Client: What are the target and the starting antibody?

Consultant: The target is a histidine biosynthesis protein from Rhodanobacteraceae: MSVDLRGLNARQLRDLISNAQKRQMELAEENVKQVRERCLKLISDEGLTFDQVFGQGRPKKPAANGDAGSNKKAVAPKYRNPANPLQTWAGRGKRPKWFSDALADGITEAQMYLG

The starting Fv, numbered sequentially along each chain, is: VH: QVQLQQSGTELMRPGASVKISCKAFGYNFTDRAINWMKQRPGQGLDWIGYIRPRLSSSTNNRKFKGKATLTVDRSSSTAYMELSSLTSEDSAVYYCARAYEEDYGFKYWGQGTLVTVSA VL: DIVLTQSPTYLAVSLGQRATISCRASESVDFKGNSYLHWYQQKPGQPPKLLIYRASNLASGIPARFSGSGSRTDFTLTINPVETDDVATYYCQQNVQVPYTFGSGTKLEIK

This is the structural model for those sequences.
């Protein structure tokens, strides 16, 4: 079954294109996650640790590639855990528990914001 | 009914240390940060810092770094503030307080603890 | 650090009239459409009492004659009509960023 385009006006067509592009981006992000999970499973299946595999070969670039088709450039952290400065969040996807807990404790979102 | 009850008046000498308590009632102690404020007689308020009992972690105003240490005892639902190397500048009323939910204003305050440092 | 400057330092108002207290922040206290600016009343020998939270929200148990307004850097607490129970010192406070800071206070008196 295909999408019927004949009944759409220009605004409706722009909305359809926008939604399709959004879905395409979501599927790409899911694929990156699946690849990551498979890599971690491979490391575990070989009886190795993450640090043994990646601690030697500086993790400046992912083994897959540097720039191709990824939102990794847009993953600069937007928030930092006030209780553990090593924990950050890009502000997208599911909220980390530390973020929700900080809000519940009375820490404003502004205080966790990096810029 | 949420209540914060502070320890009593402290008469101290210069160079000593004092530990002020803030006991929480009427809510789950680990659910909210406890904030501490200093108010010298006839003057405004300075925020000292907060401590999160959930994590036993604190964030202090740089103005009080090395002066004030914030701790908690979760088993007794009590927050503490220790003031070290006391001087006359530390003579003040000290308050503990906590916010209510998403309003972020300090709705609940302890009654205050007067610390007097005299030579 | 965000400095909160209150004006006036002393305010004398006739009973039944309107009192207006200003708080100016050295930097915006807004984040994503919320102003993290709060108002307190303090009487001698007592802890501060929350009046207004997040610029304009009346705290539970506070009479409706108290109101707050403003955004970003300029905020106002209004008491209308002023009653004898309102003789106190008033403070603004921000917690948009650490360190949290208070205004220097405004002492309200009845003429």
């Amino acid at each position: 079954m295909s999408v019927d385009l004949r009944g759409l006006n220009a605004r409706q067509l722009r909305d359809l294109i926008s939604n399709a592009q959004k879905r395409q981006m979501e599927l790409a992000e899911e694929n990156v996650k699946q690849v990551r999970e498979r890599c971690l499973k491979l490391i575990s299946d070989e009886g190795l640790t993450f640090d043994q595999v990646f601690g030697q070969g500086r993790p400046k670039k992912p083994a897959a590639n540097g720039d191709a088709g990824s939102n990794k450039k847009a993953v600069a952290p937007k928030y930092r855990n006030p209780a553990n400065p090593l924990q950050t969040w890009a502000g997208r996807g599911k909220r980390p528990k530390w973020f929700s807990d900080a809000l519940a404790d009375g820490i404003t979102e502004a205080q966790m914001y990096l810029g | 009914q949420v209540q914060l009850q502070q320890s009593g008046t402290e008469l101290m000498r210069p160079g000593a240390s004092v530990k002020i308590s803030c006991k929480a009632f009427g809510y789950n102690f680990t659910d909210r940060a406890i904030n501490w404020m200093k108010q010298r007689p006839g003057q405004g308020l300075d925020w000292i810092g907060y401590i999160r009992p959930r994590l036993s972690s604190s964030t202090n105003n740089r103005k009080f770094k090395g002066k004030a240490t914030l701790t908690v005892d979760r088993s007794s639902s009590t927050a503490y503030m220790e003031l070290s190397s006391l001087t006359s500048e530390d003579s003040a009323v000290y308050y503990c307080a906590r916010a209510y939910e998403e309003d972020y204003g300090f709705k609940y305050w302890g009654q205050g603890t007067l610390v007097t440092v005299s030579a | 650090d965000i400095v909160l400057t209150q004006s006036p330092t002393y305010l004398a108002v006739s009973l039944g009239q309107r009192a207006t207290i200003s708080c100016r922040a050295s930097e915006s206290v807004d984040f994503k459409g919320n102003s993290y600016l709060h108002w307190y009343q303090q009487k001698p020998g007592q802890p501060p009492k929350l009046l207004i939270y997040r610029a304009s929200n009346l705290a539970s148990g506070i009479p409706a004659r108290f109101s707050g307004s403003g955004s970003r850097t300029d905020f106002t607490l209004t008491i209308n009509p002023v009653e004898t129970d309102d003789v106190a010192t008033y403070y603004c406070q921000q917690n948009v960023q650490v360190p949290y800071t208070f205004g220097s206070g405004t002492k309200l008196e009845i003429k």

Client: Where does it sit?

Consultant: Mainly on the target's helices and connecting loop from Asp101 to Tyr113. The heavy chain meets acidic Asp101 and Asp105 and nonpolar Ile107, while the light chain covers Thr108 through Gln111. All structures and outcomes here are computed predictions, untested by experiment.

Client: What does heavy-chain S57T + light-chain F31M + Y36S do?

Consultant: It is predicted to impair binding severely, leaving no reliable pose. In the starting design, light-chain Phe31 rests against the target's Glu109, Ala110 and Tyr113, and Tyr36 against Thr108; heavy-chain Ser57 only grazes Ala83. Losing both rings plausibly removes a broad contact surface.

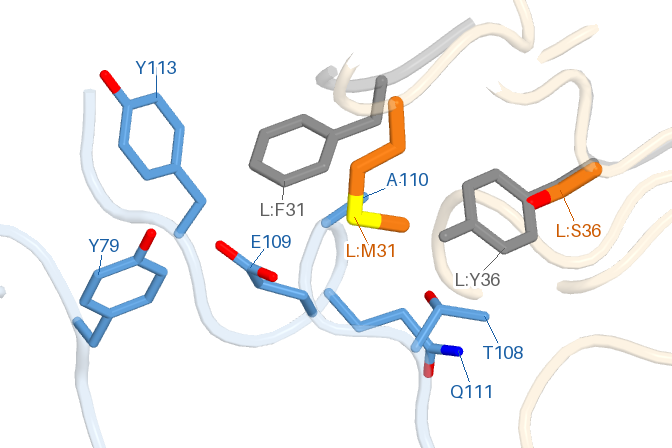
Light-chain F31M + Y36S near target Thr108 to Tyr113, with old side chains gray, new ones orange and target residues blue. Here and below, any dashes link polar atoms that lie close in one sampled model; the text goes by what most predictions agree on, which may be fewer bonds.

Client: And light-chain F31M + N95R?

Consultant: Predicted binding falls sharply, with no dependable pose. Flexible methionine replaces the ring, and bulky arginine replaces Asn95, whose backbone hydrogen-bonds to the target's Thr108 and Gln111. Either could be responsible.

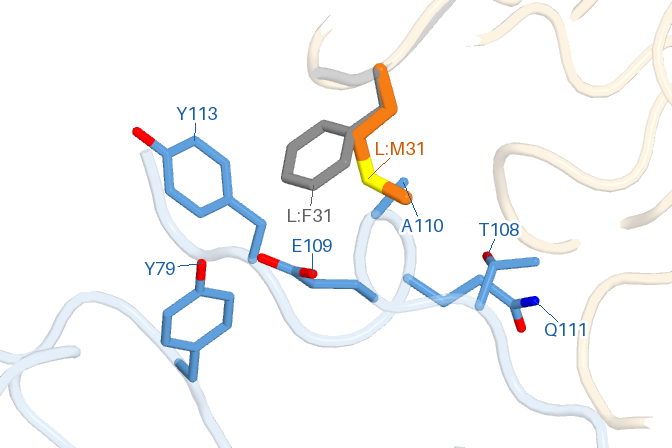
Light-chain F31M beside target Glu109, Ala110 and Tyr113.

Client: What about heavy-chain R32N + E101G?

Consultant: This variant is predicted to improve binding and becomes the current lead. Position 32 skims the target's Ala104 and Asp105 before and after, and position 101 makes no lasting contact, so the contacts don't explain the gain.

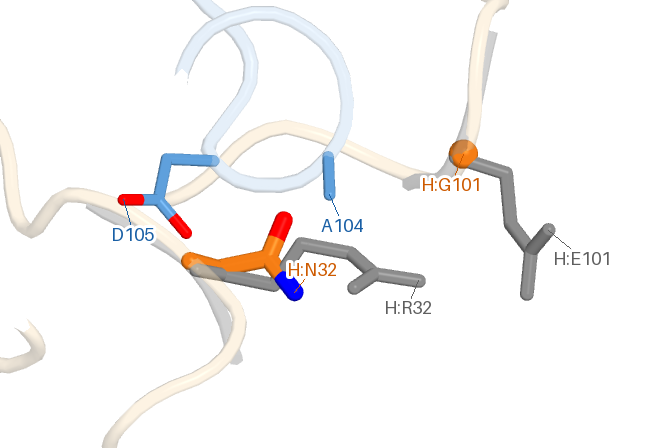
Heavy-chain R32N + E101G with target Ala104 and Asp105.

Client: Heavy-chain Y50F + light-chain Y100S?

Consultant: Binding is predicted to be greatly impaired, and the pose becomes uncertain. Heavy-chain Tyr50 lies against the target's Ile107, and phenylalanine keeps its ring. Serine, though, is probably too short to copy light-chain Tyr100, which both cradles and hydrogen-bonds to the target's Gln111.

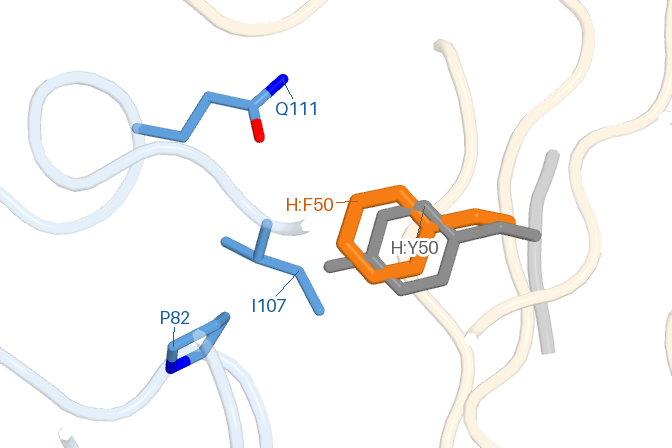
Heavy-chain Y50F near target Pro82, Ile107 and Gln111.

Client: How does heavy-chain S57L + light-chain N95G + Y100T fare?

Consultant: Far worse in predicted binding, without a credible pose. Light-chain Asn95 and Tyr100 both hold the target's Gln111. Glycine may loosen their loop, and threonine lacks tyrosine's reach.

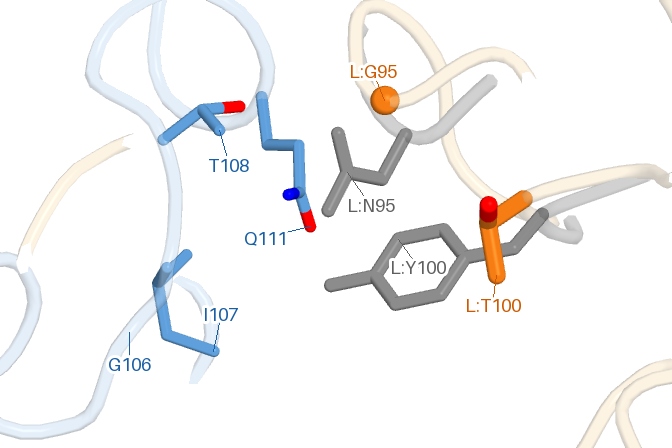
Light-chain N95G + Y100T near target Thr108 and Gln111.

Client: Heavy-chain N32L + R54H + light-chain V98D?

Consultant: These are predicted to impair binding badly, with no settled pose. Heavy-chain Arg54 forms salt bridges with the target's Asp101 and Asp105, which a shorter, mostly neutral histidine would struggle to keep. The other two positions make only glancing contact, though aspartate adds negative charge near an acidic site.

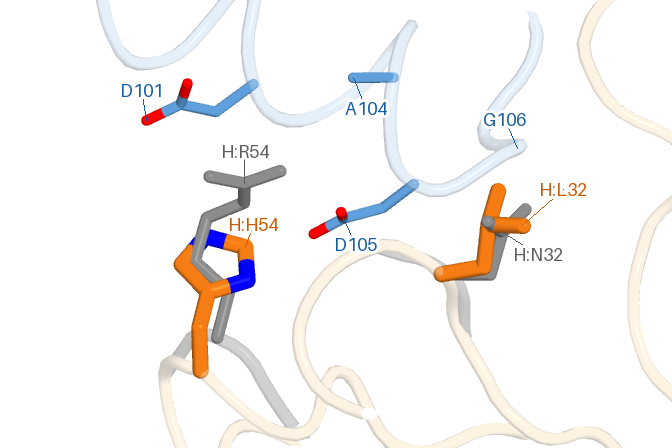
Heavy-chain R54H + N32L near target Asp101, Ala104 and Asp105.

Client: What happens with heavy-chain A33N + light-chain F31L?

Consultant: Modelled binding drops steeply, and no trustworthy pose emerges. Heavy-chain Ala33 shares a backbone hydrogen bond with the target's Asp105, where asparagine may crowd the approach. Leucine keeps light-chain position 31 nonpolar but gives up its flat ring.

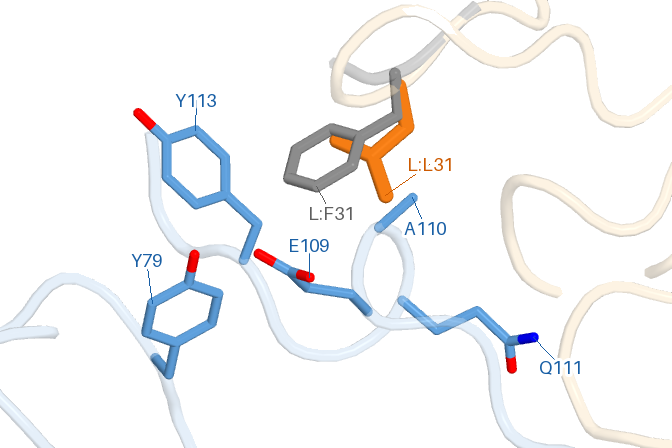
Light-chain F31L beside target Glu109, Ala110 and Tyr113.

Client: And heavy-chain A33G + A99T?

Consultant: The pair is predicted to improve binding and joins the current lead. Gly33 keeps the backbone bond to the target's Asp105 and adds another. Thr99 meets the target's Gly106, which alanine did not steadily reach, and heavy-chain Asn32 now hydrogen-bonds to the backbone of target Ala104. Together they seem to allow a closer fit.

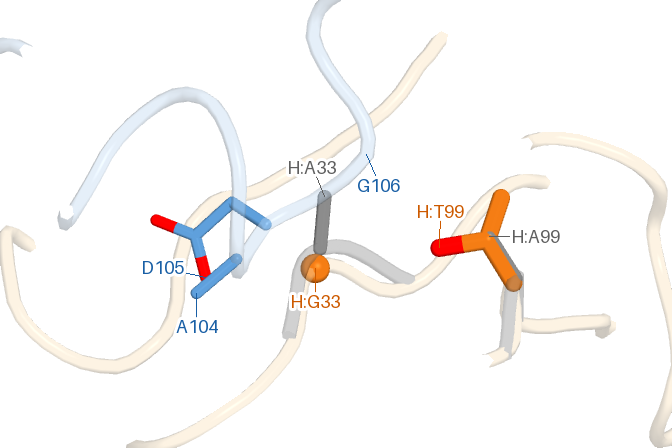
Heavy-chain A33G + A99T with target Ala104, Asp105 and Gly106.

Client: Heavy-chain S57I + F106L?

Consultant: Predicted binding is essentially unchanged, so the current lead stays. Isoleucine brushes the target's Ala83 as lightly as serine does, and neither residue at heavy-chain 106 engages the target.

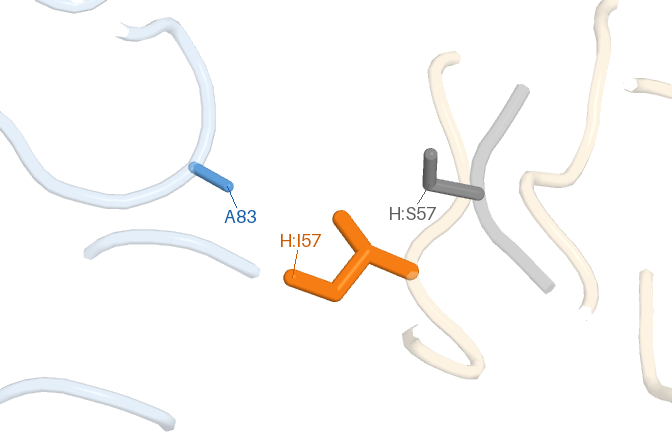
Heavy-chain S57I beside target Ala83.

Client: What of heavy-chain R52N + light-chain Y36S + V98L?

Consultant: A large impairment of binding is predicted, with the pose unresolved. Heavy-chain Arg52 lies along the target's Ala102 and Ile107 and forms a salt bridge with Asp105; asparagine has neither its length nor its charge. Light-chain Tyr36 also loses the ring that meets target Thr108, so the cause may be shared.

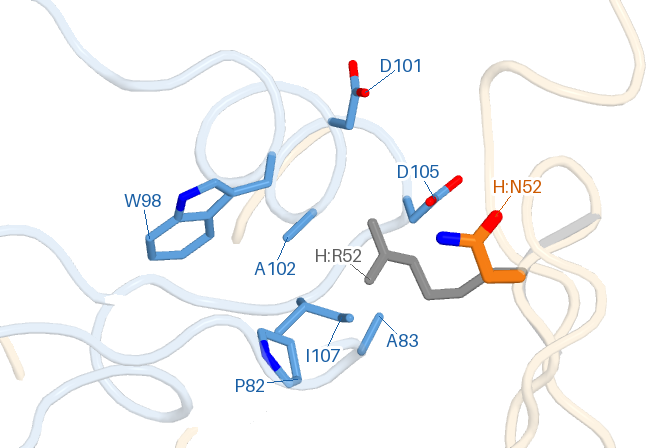
Heavy-chain R52N near target Ala102, Asp105 and Ile107.

Client: Heavy-chain N32R + light-chain Y100P?

Consultant: This is predicted to impair binding heavily, leaving no clear pose. Restoring arginine removes the heavy-chain asparagine bonded to target Ala104, while proline cannot supply light-chain Tyr100's hydrogen bond to target Gln111.

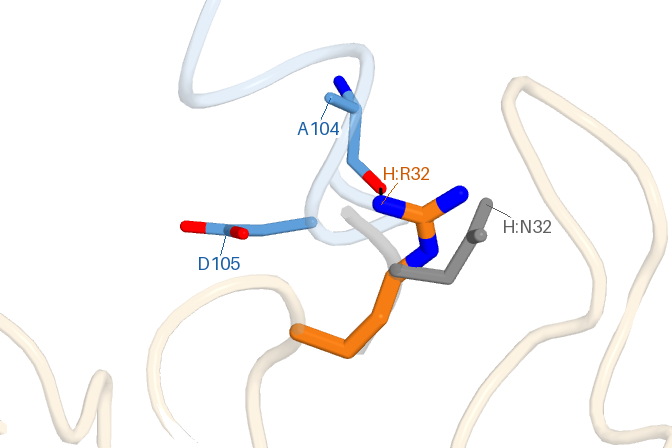
Heavy-chain N32R beside target Ala104 and Asp105.

Client: How about heavy-chain Y104F + light-chain D30T + K32S?

Consultant: Binding is predicted to improve, making this the current lead. Heavy-chain Phe104 retains the target's Gly106 and Thr108 and adds Leu103, a natural partner for a nonpolar ring. Light-chain Phe31 gains target Tyr79, while position 30 stays out of contact. The gain comes despite losing light-chain Lys32's bonds to target Tyr79 and Glu109, and one heavy-chain Gly33 backbone bond. Better packing may compensate.

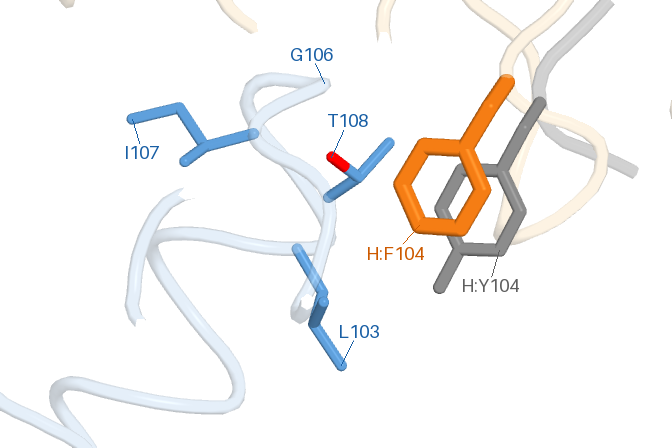
Heavy-chain Y104F with target Leu103, Gly106 and Thr108.

Client: Heavy-chain Y50K + F104S?

Consultant: They are predicted to impair binding greatly. Lys50 still reaches the target's Ile107, but Ser104 loses Leu103, Gly106 and Thr108. Heavy-chain Thr99 also leaves target Gly106, and light-chain Phe31 leaves Tyr79. A new hydrogen bond from light-chain Tyr100 to the Gly106 backbone apparently cannot offset this.

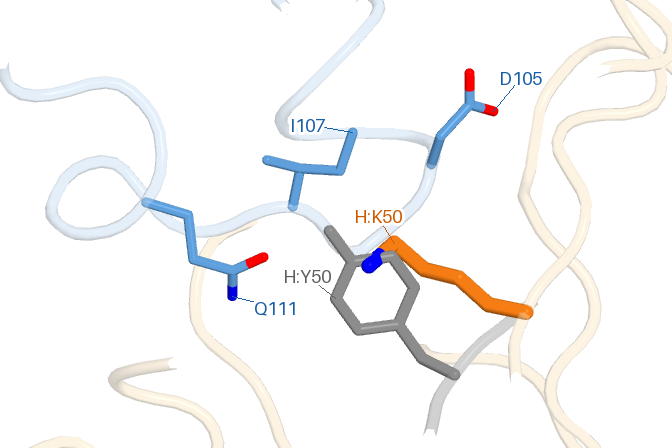
Heavy-chain Y50K near target Asp105, Ile107 and Gln111.

Client: And heavy-chain E102G + light-chain V98I?

Consultant: Predicted binding is plainly impaired. Heavy-chain Gly102 trades a salt bridge with the target's Arg95 for a backbone bond to Leu103, while light-chain position 98 still only grazes Gln111. Other hydrogen bonds appear, but heavy-chain Thr99 and Phe104 lose target Gly106, and Phe104 loses Leu103, suggesting their loop shifts.

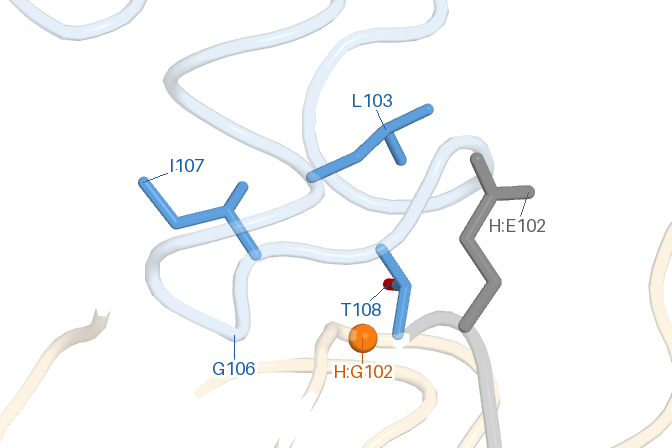
Heavy-chain E102G near target Leu103 and Gly106.

Client: Heavy-chain T30S + light-chain N95R?

Consultant: This variant is predicted to impair binding substantially. Heavy-chain position 30 remains marginal. Light-chain Arg95 keeps the backbone bond to target Thr108, lies against it and bonds to Gly106, but loses Gln111. Heavy-chain Thr99 and Phe104 shed the same contacts as in the previous variant, perhaps displaced by arginine.

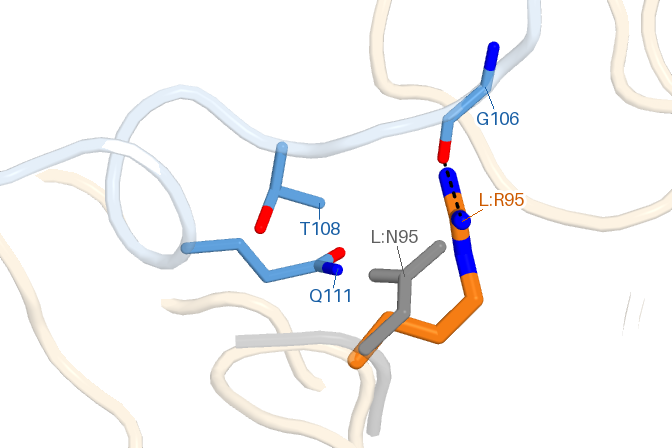
Light-chain N95R with target Gly106, Thr108 and Gln111.

Client: Which design comes out best?

Consultant: The one with heavy-chain R32N + A33G + A99T + E101G + Y104F and light-chain D30T + K32S. It is predicted to bind far better than the start, with a confidently modelled interface: VH: QVQLQQSGTELMRPGASVKISCKAFGYNFTDNGINWMKQRPGQGLDWIGYIRPRLSSSTNNRKFKGKATLTVDRSSSTAYMELSSLTSEDSAVYYCARTYGEDFGFKYWGQGTLVTVSA VL: DIVLTQSPTYLAVSLGQRATISCRASESVTFSGNSYLHWYQQKPGQPPKLLIYRASNLASGIPARFSGSGSRTDFTLTINPVETDDVATYYCQQNVQVPYTFGSGTKLEIK

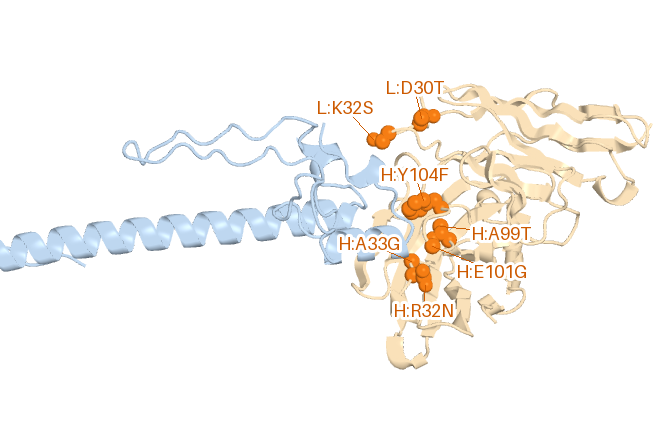
The final complex, target pale blue and binder pale orange, with changed side chains as orange spheres.

Client: So what does this target want?

Consultant: Replacements come in groups, so individual roles are inferred. The predictions favor heavy-chain Arg52 and Arg54 facing the target's Asp105 and Asp101, and heavy-chain Glu102 facing its Arg95. They favor a close heavy-chain fit along target Ala104 to Gly106, through Asn32, Gly33 and Thr99.

Rings cover much of the rest: heavy-chain Tyr50 on target Ile107 and Phe104 on Leu103, Gly106 and Thr108; light-chain Phe31 by target Tyr79 and Tyr113, Tyr36 on Thr108, and Tyr100 on Gln111, alongside Asn95. Heavy-chain 57 and 106 look tolerant, and light-chain Lys32 dispensable.

Avoid removing those rings, shortening those arginines, putting arginine at light-chain 95, or gaining hydrogen bonds at the expense of packing around the target's Gly106.